# A helical minibinder against Ferp_1096

An arginine in a helical stretch of UPF0248 protein Ferp_1096, from Archaeoglobales, offers a positive charge beside a histidine and a proline. This protein is the target, and its binding site also takes in a strand surface bearing phenylalanines and glutamates. Every structure and binding outcome here comes from computation, with nothing measured in the laboratory.

Target sequence, possibly one domain of the protein: MRKYSLRDLINKVIWHPELDRKKLEIRFIDRPEGVSAIRGDEIEEVGHKFVFAHVPIPYHRIVEVRYDGKVIWRKGEKVDLSRI

Starting minibinder: SNLKNLKFDKKDLEKMIKLAKRTKDLLKASQYFFEGEGEGFGVKLTEKDYDKADELVEKIYKKYKKKKKEITIKDVEKMFKEIAKEFNEYLKNQ

This is the structural model for those sequences.
């Protein structure tokens, strides 16, 4: 069974012709404290170790991904590409 | 991998520097960048370990900023090598 990474999920939303990256929301643990969110149109690159936006967000800081307001991934879950 | 041979991805480093110029916050970008690269140390890192890493990045960044009007990409590479060396010593002494 093929396992998908969080990078694969984010890339699907950004590059899939039927999906709208502006509906993607990535929530991450930010500093000094709290949870921050970025939209898919704020992403400059989806790298192997980072989502590059206003800072290079390491994947371990990402706690939730939403599409069109629906949670499609939470930290601790397997990535499920069928949900989008 | 072995900390002595740690190499930063130069394309990722260049992207970090580019976004730091736009945001005007090289310190925060460097702290996040080092944290992401630090996952390659081969150990599970705790929040205490990440706090120490942020402290070392700030310490070394301030050292370079004090001596330089403009921090170049080569300066950032040198900074991260120094930070990685000190962070490895911290991890060995845990």
């Amino acid at each position: 069974m093929r396992k998908y990474s969080l990078r694969d999920l984010i890339n699907k939303v950004i590059w899939h012709p039927e999906l709208d990256r502006k509906k993607l929301e990535i929530r991450f643990i930010d500093r000094p404290e709290g949870v921050s969110a970025i939209r898919g149109d704020e992403i400059e690159e989806v790298g192997h170790k980072f989502v590059f936006a206003h800072v290079p967000i390491p994947y371990h800081r990402i706690v939730e991904v939403r599409y069109d307001g629906k949670v499609i991934w939470r930290k601790g879950e397997k990535v499920d590409l069928s949900r989008i | 991998s072995n900390l002595k041979n740690l190499k930063f991805d130069k394309k990722d480093l260049e992207k970090m520097i580019k976004l730091a110029k736009r945001t005007k916050d090289l310190l925060k970008a460097s702290q996040y960048f080092f944290e992401g690269e630090g996952e390659g140390f081969g150990v599970k890192l705790t929040e205490k370990d990440y706090d120490k890493a942020d402290e070392l990045v700030e310490k070394i960044y301030k050292k370079y900023k004090k001596k330089k009007k403009e921090i170049t990409i080569k300066d950032v590479e040198k900074m991260f090598k120094e930070i990685a060396k000190e962070f490895n010593e911290y991890l060995k002494n845990q």

In the starting model, binder helix 1 lies along the target's Glu44, Glu45 and Phe52. Helix 2 reaches the target's Arg61 and its surroundings through Tyr32 and Glu35, while helix 3 meets the target's Arg31 and His60. Mutations always refer to the binder. Each variant is compared with the parent sequence, meaning the best design so far.

## Helix 2 and its neighbours

The first variant, Met16Lys with Glu37Gln and Glu47Leu, is predicted to impair binding. In helix 2, Gln37 trades a salt bridge with the target's Lys49 for a hydrogen bond. In helix 1, Lys16 still touches the target's Pro56 but brings charge to a nonpolar contact, which may be costly. Position 47 has no lasting target contact either way.

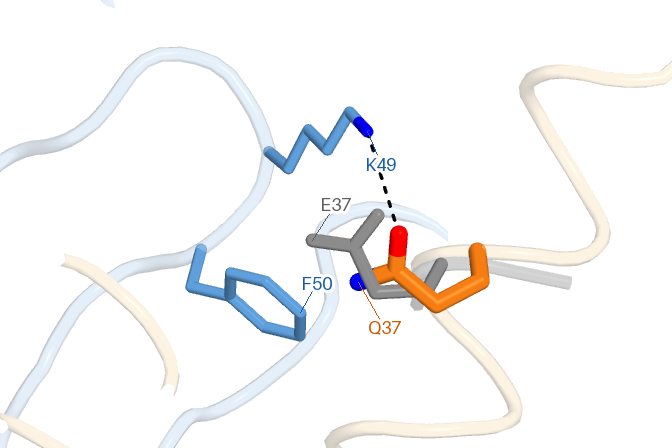
Glu37Gln beside the target's Lys49 and Phe50, with the old side chain gray, the new one orange and target residues blue. These views use one predicted model apiece and draw its polar contacts as dashes; only those that persist from model to model count as bonds in the text.

With Asp12Leu, Tyr32Val and Glu35Trp, predicted affinity is far lower, and the complex cannot be modelled reliably. In the parent, Asp12 rests against the target's Phe52, Tyr32 hydrogen-bonds to its Asp30 and Arg31 backbone, and Glu35 pairs with its Arg31 and Arg61. Valine cannot supply those hydrogen bonds, nor tryptophan that charge.

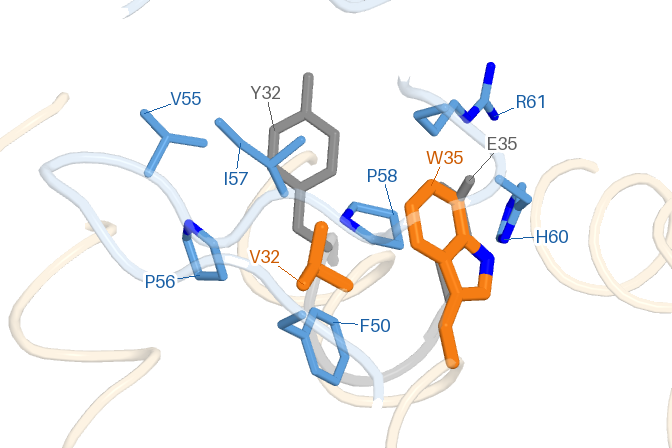
Tyr32Val and Glu35Trp near the target's Val55, Pro58, His60 and Arg61.

Lys15Tyr, Tyr32Trp and Gly36Gln together are predicted to impair binding severely. Again no trustworthy placement emerges. The mutations remove the charge that pairs Lys15 with the target's Glu45, along with the hydroxyl of Tyr32. Gly36 sits just off the target's Lys49, Phe50 and Pro58, where a full side chain might not fit.

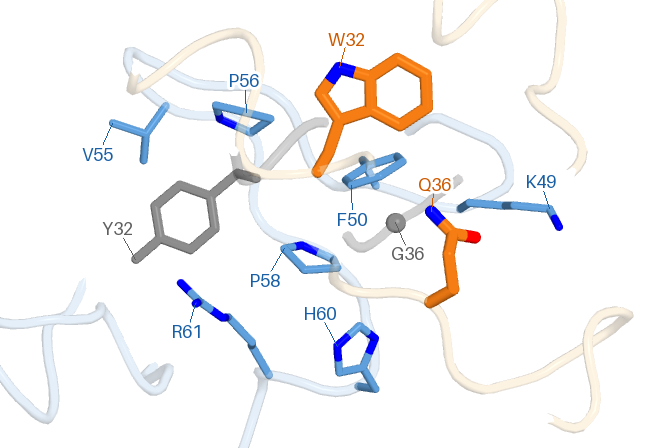
Tyr32Trp and Gly36Gln among the target's Lys49, Phe50, Pro58 and Arg61.

Predicted binding is improved by Thr23Ser, Leu26Pro and Lys67Glu, and all three are carried into the parent sequence. None of the new residues keeps in contact with the target, and Ser23 gives up the threonine's contact with target His54. However, binder Tyr32 gains a hydrogen bond to target Arg61, and binder Asp12 reaches target Phe50. Proline often suits the start of a helix, so Pro26 may help position helix 2, though its effect is not isolated.

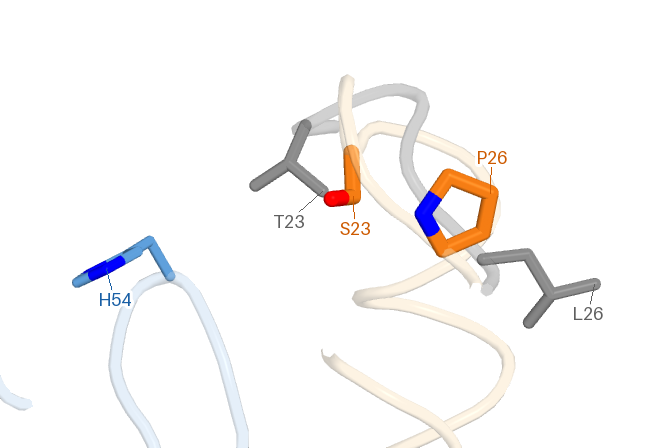
Thr23Ser and Leu26Pro, shown with the target's His54.

## The surface around target Val55 and Phe52

Combining Leu19Met, Arg22Ala and Tyr32Met gives lower predicted affinity. Met19 extends the leucine's contacts with target Phe52 and Val55 to Ala53 and Pro56, but Ala22 loses the salt bridge to target Glu44. Met32 still lies against target Val55 and Arg61, without the tyrosine's hydrogen bonds. Extra nonpolar contact apparently does not repay the lost polar pairing.

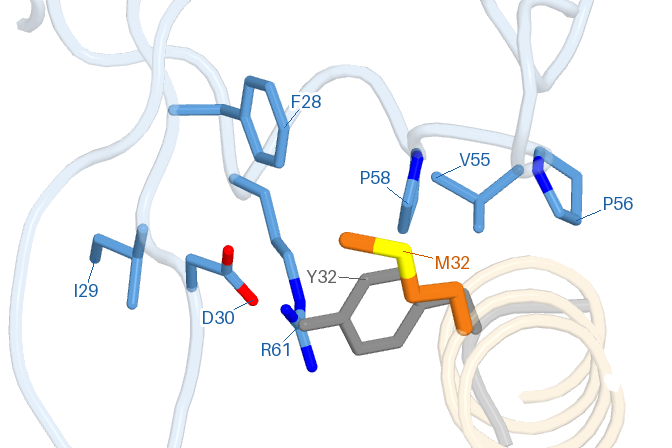
Tyr32Met beside the target's Phe28, Asp30, Val55 and Arg61.

Predicted binding is sharply reduced for Asp12Glu, Lys15Arg and Glu35Trp. The two helix 1 mutations keep their charges and their partners, including the salt bridge from position 15 to target Glu45. Trp35 lies against the target's Arg31 and Arg61 but cannot form the glutamate's salt bridge to Arg61, and binder Tyr32 loses its hydrogen bond to that same arginine. Position 35 is therefore the likeliest cause.

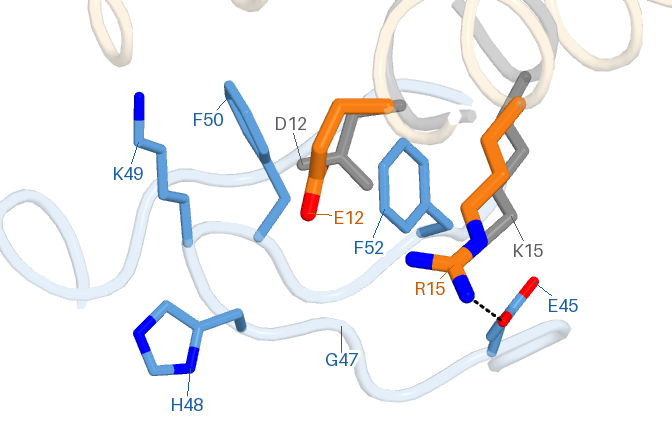
Asp12Glu and Lys15Arg near the target's Glu45, Phe50 and Phe52.

## The edge at target Lys49 and Phe50

Met16Val, Phe33Gln and Glu37Tyr are jointly predicted to impair binding. Val16 meets the target's Pro56, which methionine only grazes in this parent. Gln33 stays against target Phe50, but a polar amide is probably a poorer partner for that ring than phenylalanine. Tyr37 touches target Lys49 without a salt bridge, and binder Tyr32 again loses its hydrogen bond to target Arg61.

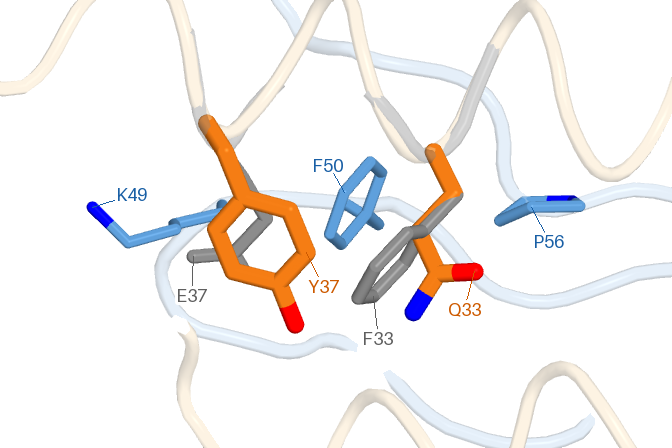
Glu37Tyr and Phe33Gln with the target's Lys49, Phe50 and Pro56.

Predicted affinity is lower with Tyr32Ile, Glu37Ser and Tyr50Trp. Ile32 retains contact with the target's Val55, Pro58 and Arg61 but has no hydroxyl for hydrogen bonding. Ser37 hardly reaches target Lys49, and Trp50 in helix 3 gives up the tyrosine's contact with target His60. Each mutation removes something, so the loss may be shared.

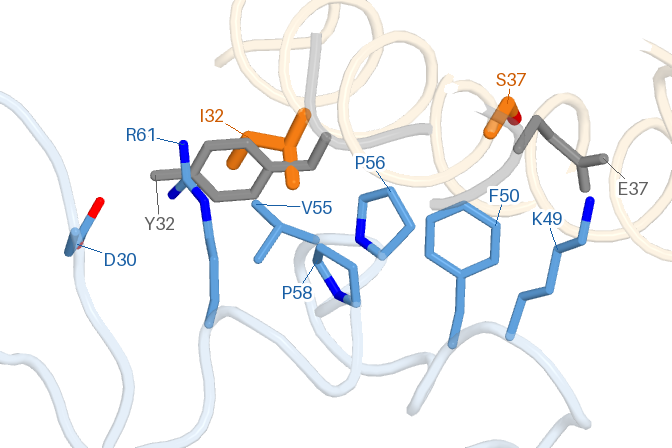
Tyr32Ile and Glu37Ser near the target's Asp30, Lys49, Val55 and Arg61.

The variant carrying Gly38Leu, Leu45Ala and Thr46Ser is predicted to improve binding and becomes the parent sequence. These positions, in helix 2 and the following loop, have no sustained target contact before or after. Binder Leu19 gains target Ala53 and binder Glu39 gains target Tyr59, while other contacts lapse and binder Asp12 nears the like-charged target Glu45. These shifts do not clearly explain the gain. Replacing glycine may steady helix 2.

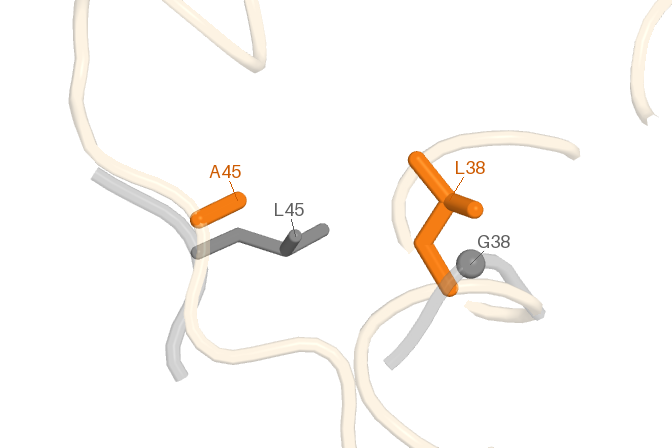
Gly38Leu and Leu45Ala, with no target residue close enough to be drawn.

## The patch around target Pro58

Asp12Ala, Tyr32Ser and Glu37Met bring a steep fall in predicted affinity. Ala12 removes the charge near target Glu45 but also the contact with target Phe52, and Met37 forfeits the salt bridge to target Lys49. Ser32 touches only target Pro56, losing the tyrosine's hydrogen bonds and its contact with Val55, Pro58 and Arg61. A hydroxyl seems of little use here without the ring that gives it reach.

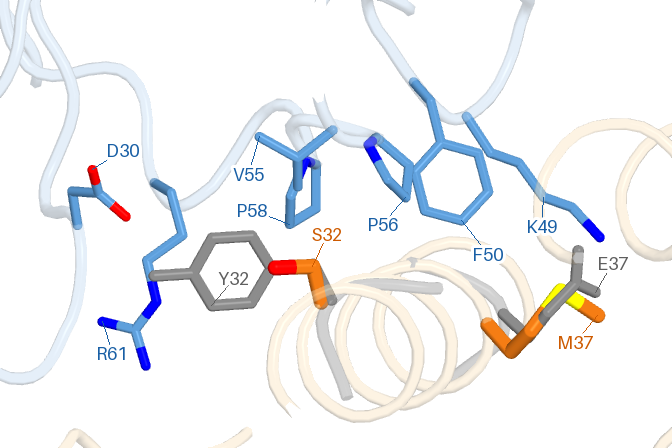
Tyr32Ser and Glu37Met near the target's Asp30, Lys49, Pro58 and Arg61.

For Ala29Ile, Glu35Gln and Gly36Glu, predicted binding is greatly reduced, with no dependable model of the complex. Gln35 keeps the glutamate's shape but lacks the charge to pair with target Arg61. Ala29 and Gly36 are small helix 2 residues that skim the target near Pro56 and Pro58, respectively, so enlarging them could push the helix away.

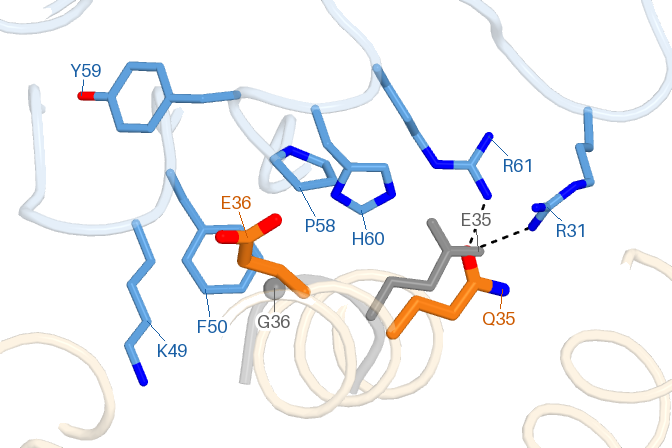
Gly36Glu and Glu35Gln among the target's Phe50, Pro58, His60 and Arg61.

## Charged partners around the site

Arg22Phe, Phe33Tyr and Glu37Arg are predicted to impair binding substantially. Tyr33 preserves the contact with target Phe50, but the salt bridges from position 22 to target Glu44 and from position 37 to target Lys49 both disappear. Arg37 also puts positive charge near that lysine, which may be worse than merely removing the acid.

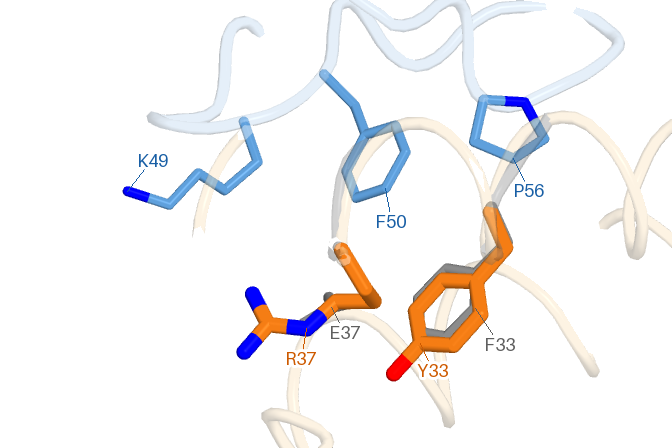
Glu37Arg and Phe33Tyr beside the target's Lys49, Phe50 and Pro56.

Predicted affinity is much lower with Lys15Tyr, Glu37Lys and Tyr50Glu. Tyr15 stays against target Phe52 but exchanges the salt bridge with target Glu45 for a hydrogen bond to Glu44. Lys37 loses contact with target Lys49, plausibly through repulsion. Glu50 forms salt bridges to the target's Arg31 and Arg61, showing that new ion pairs need not make a better design overall.

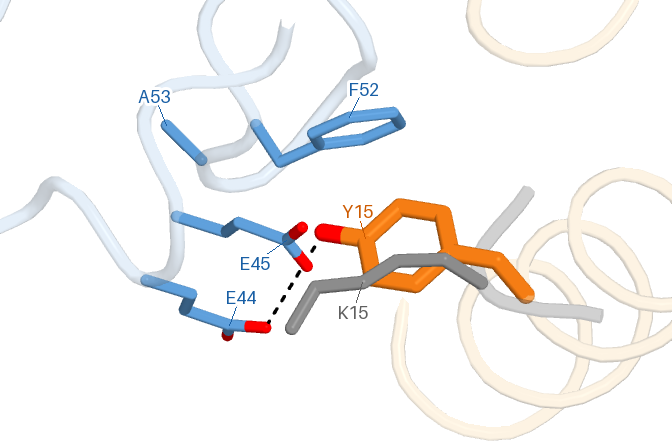
Lys15Tyr near the target's Glu44, Glu45, Phe52 and Ala53.

The combination of Arg22His, Glu35Thr and Tyr50Glu leaves predicted binding markedly reduced. His22 loses the link to target Glu44. Thr35, short and neutral, scarcely reaches the target's His60 and Arg61, both engaged by the glutamate. Glu50 pairs with target Arg31 and hydrogen-bonds to His60, but an acid on helix 3 apparently cannot offset these losses.

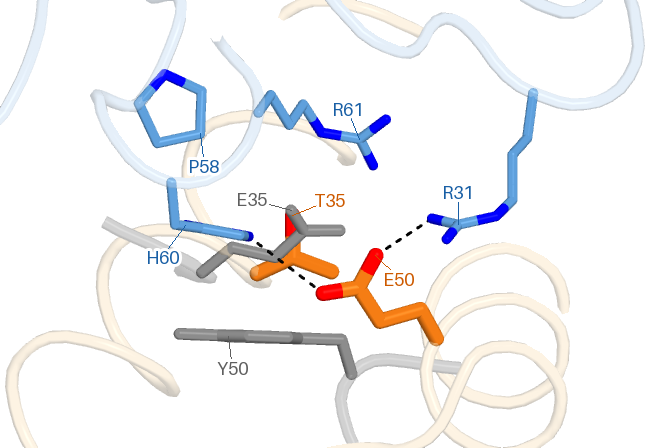
Glu35Thr and Tyr50Glu with the target's Arg31, Pro58, His60 and Arg61.

Predicted binding is essentially unchanged by Asp12Gln, Glu37Tyr and Lys63Glu, and the parent is retained. Gln12 removes the like-charge approach to target Glu45 but only brushes Phe52, while position 63 stays off the interface. Tyr37 lies against the target's Lys49 and Phe50 with no salt bridge, and binder Asp51 and Asp54 gain salt bridges to target Arg31. The Lys49 ion pair thus seems dispensable in this setting, so its loss alone may not explain the earlier declines.

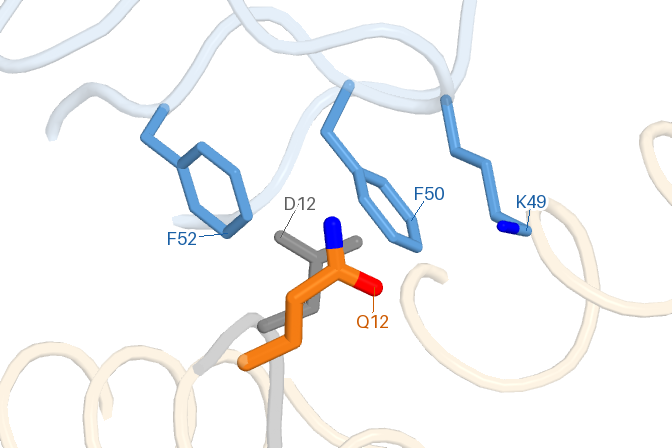
Asp12Gln beside the target's Lys49, Phe50 and Phe52.

Lys15Arg, Glu35Pro and Tyr50Gln are predicted to impair binding heavily, and the binder cannot be placed with confidence. Arg15 retains the charge suited to target Glu45, whereas Gln50 removes the ring that meets target His60. Pro35 eliminates the acid facing target Arg61 and may also distort helix 2.

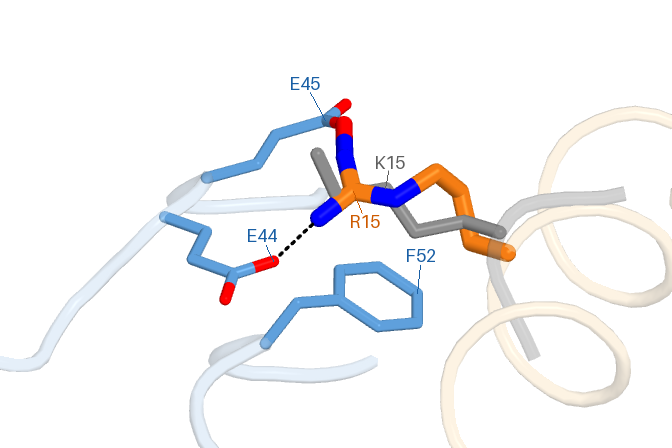
Lys15Arg with the target's Glu44, Glu45 and Phe52.

## The whole interface

The best design carries Thr23Ser, Leu26Pro, Gly38Leu, Leu45Ala, Thr46Ser and Lys67Glu. Its predicted affinity is far higher than that of the starting design, and its interface is modelled confidently.

Final sequence: SNLKNLKFDKKDLEKMIKLAKRSKDPLKASQYFFEGELEGFGVKASEKDYDKADELVEKIYKKYKKEKKEITIKDVEKMFKEIAKEFNEYLKNQ

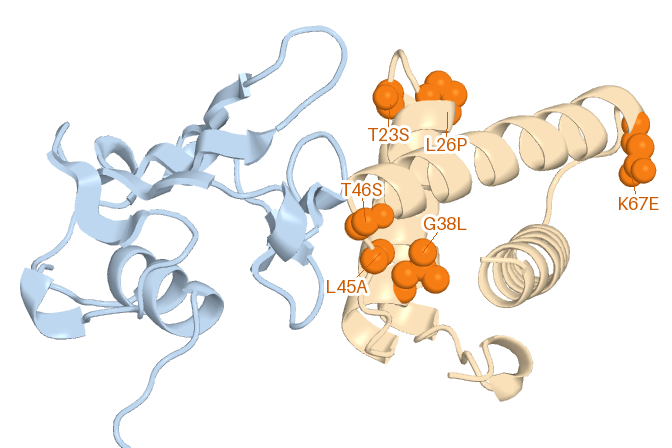
The final complex, with the target pale blue, the binder pale orange and side chains that differ from the start as orange spheres.

Because mutations always come in groups, the preferences at single positions are inferences. The predictions favor a core of Tyr32 and Glu35 on binder helix 2. The tyrosine covers the target's Val55 and Pro58 while hydrogen-bonding to Asp30, Arg61 and the Arg31 backbone. The glutamate engages the target's His60 and Arg61. Every variant replacing either has lower predicted affinity, and much lower whenever Glu35 is lost.

Around this core, the predictions favor binder Lys15 and Arg22 opposite target Glu45 and Glu44, binder Leu19 against target Phe52 and Val55, and aromatic rings at binder 33 and 50 facing target Phe50 and His60. Binder Lys28 keeps its salt bridge to target Asp30, though it is never varied. Position 37 can hold glutamate or, in one setting, tyrosine.

The models argue against positive charge at 37, added bulk at 29 or 36, and trading the core's polar bonds for nonpolar contact. They favor keeping the contact residues and adjusting the helices and loops that support them, where both predicted gains arise.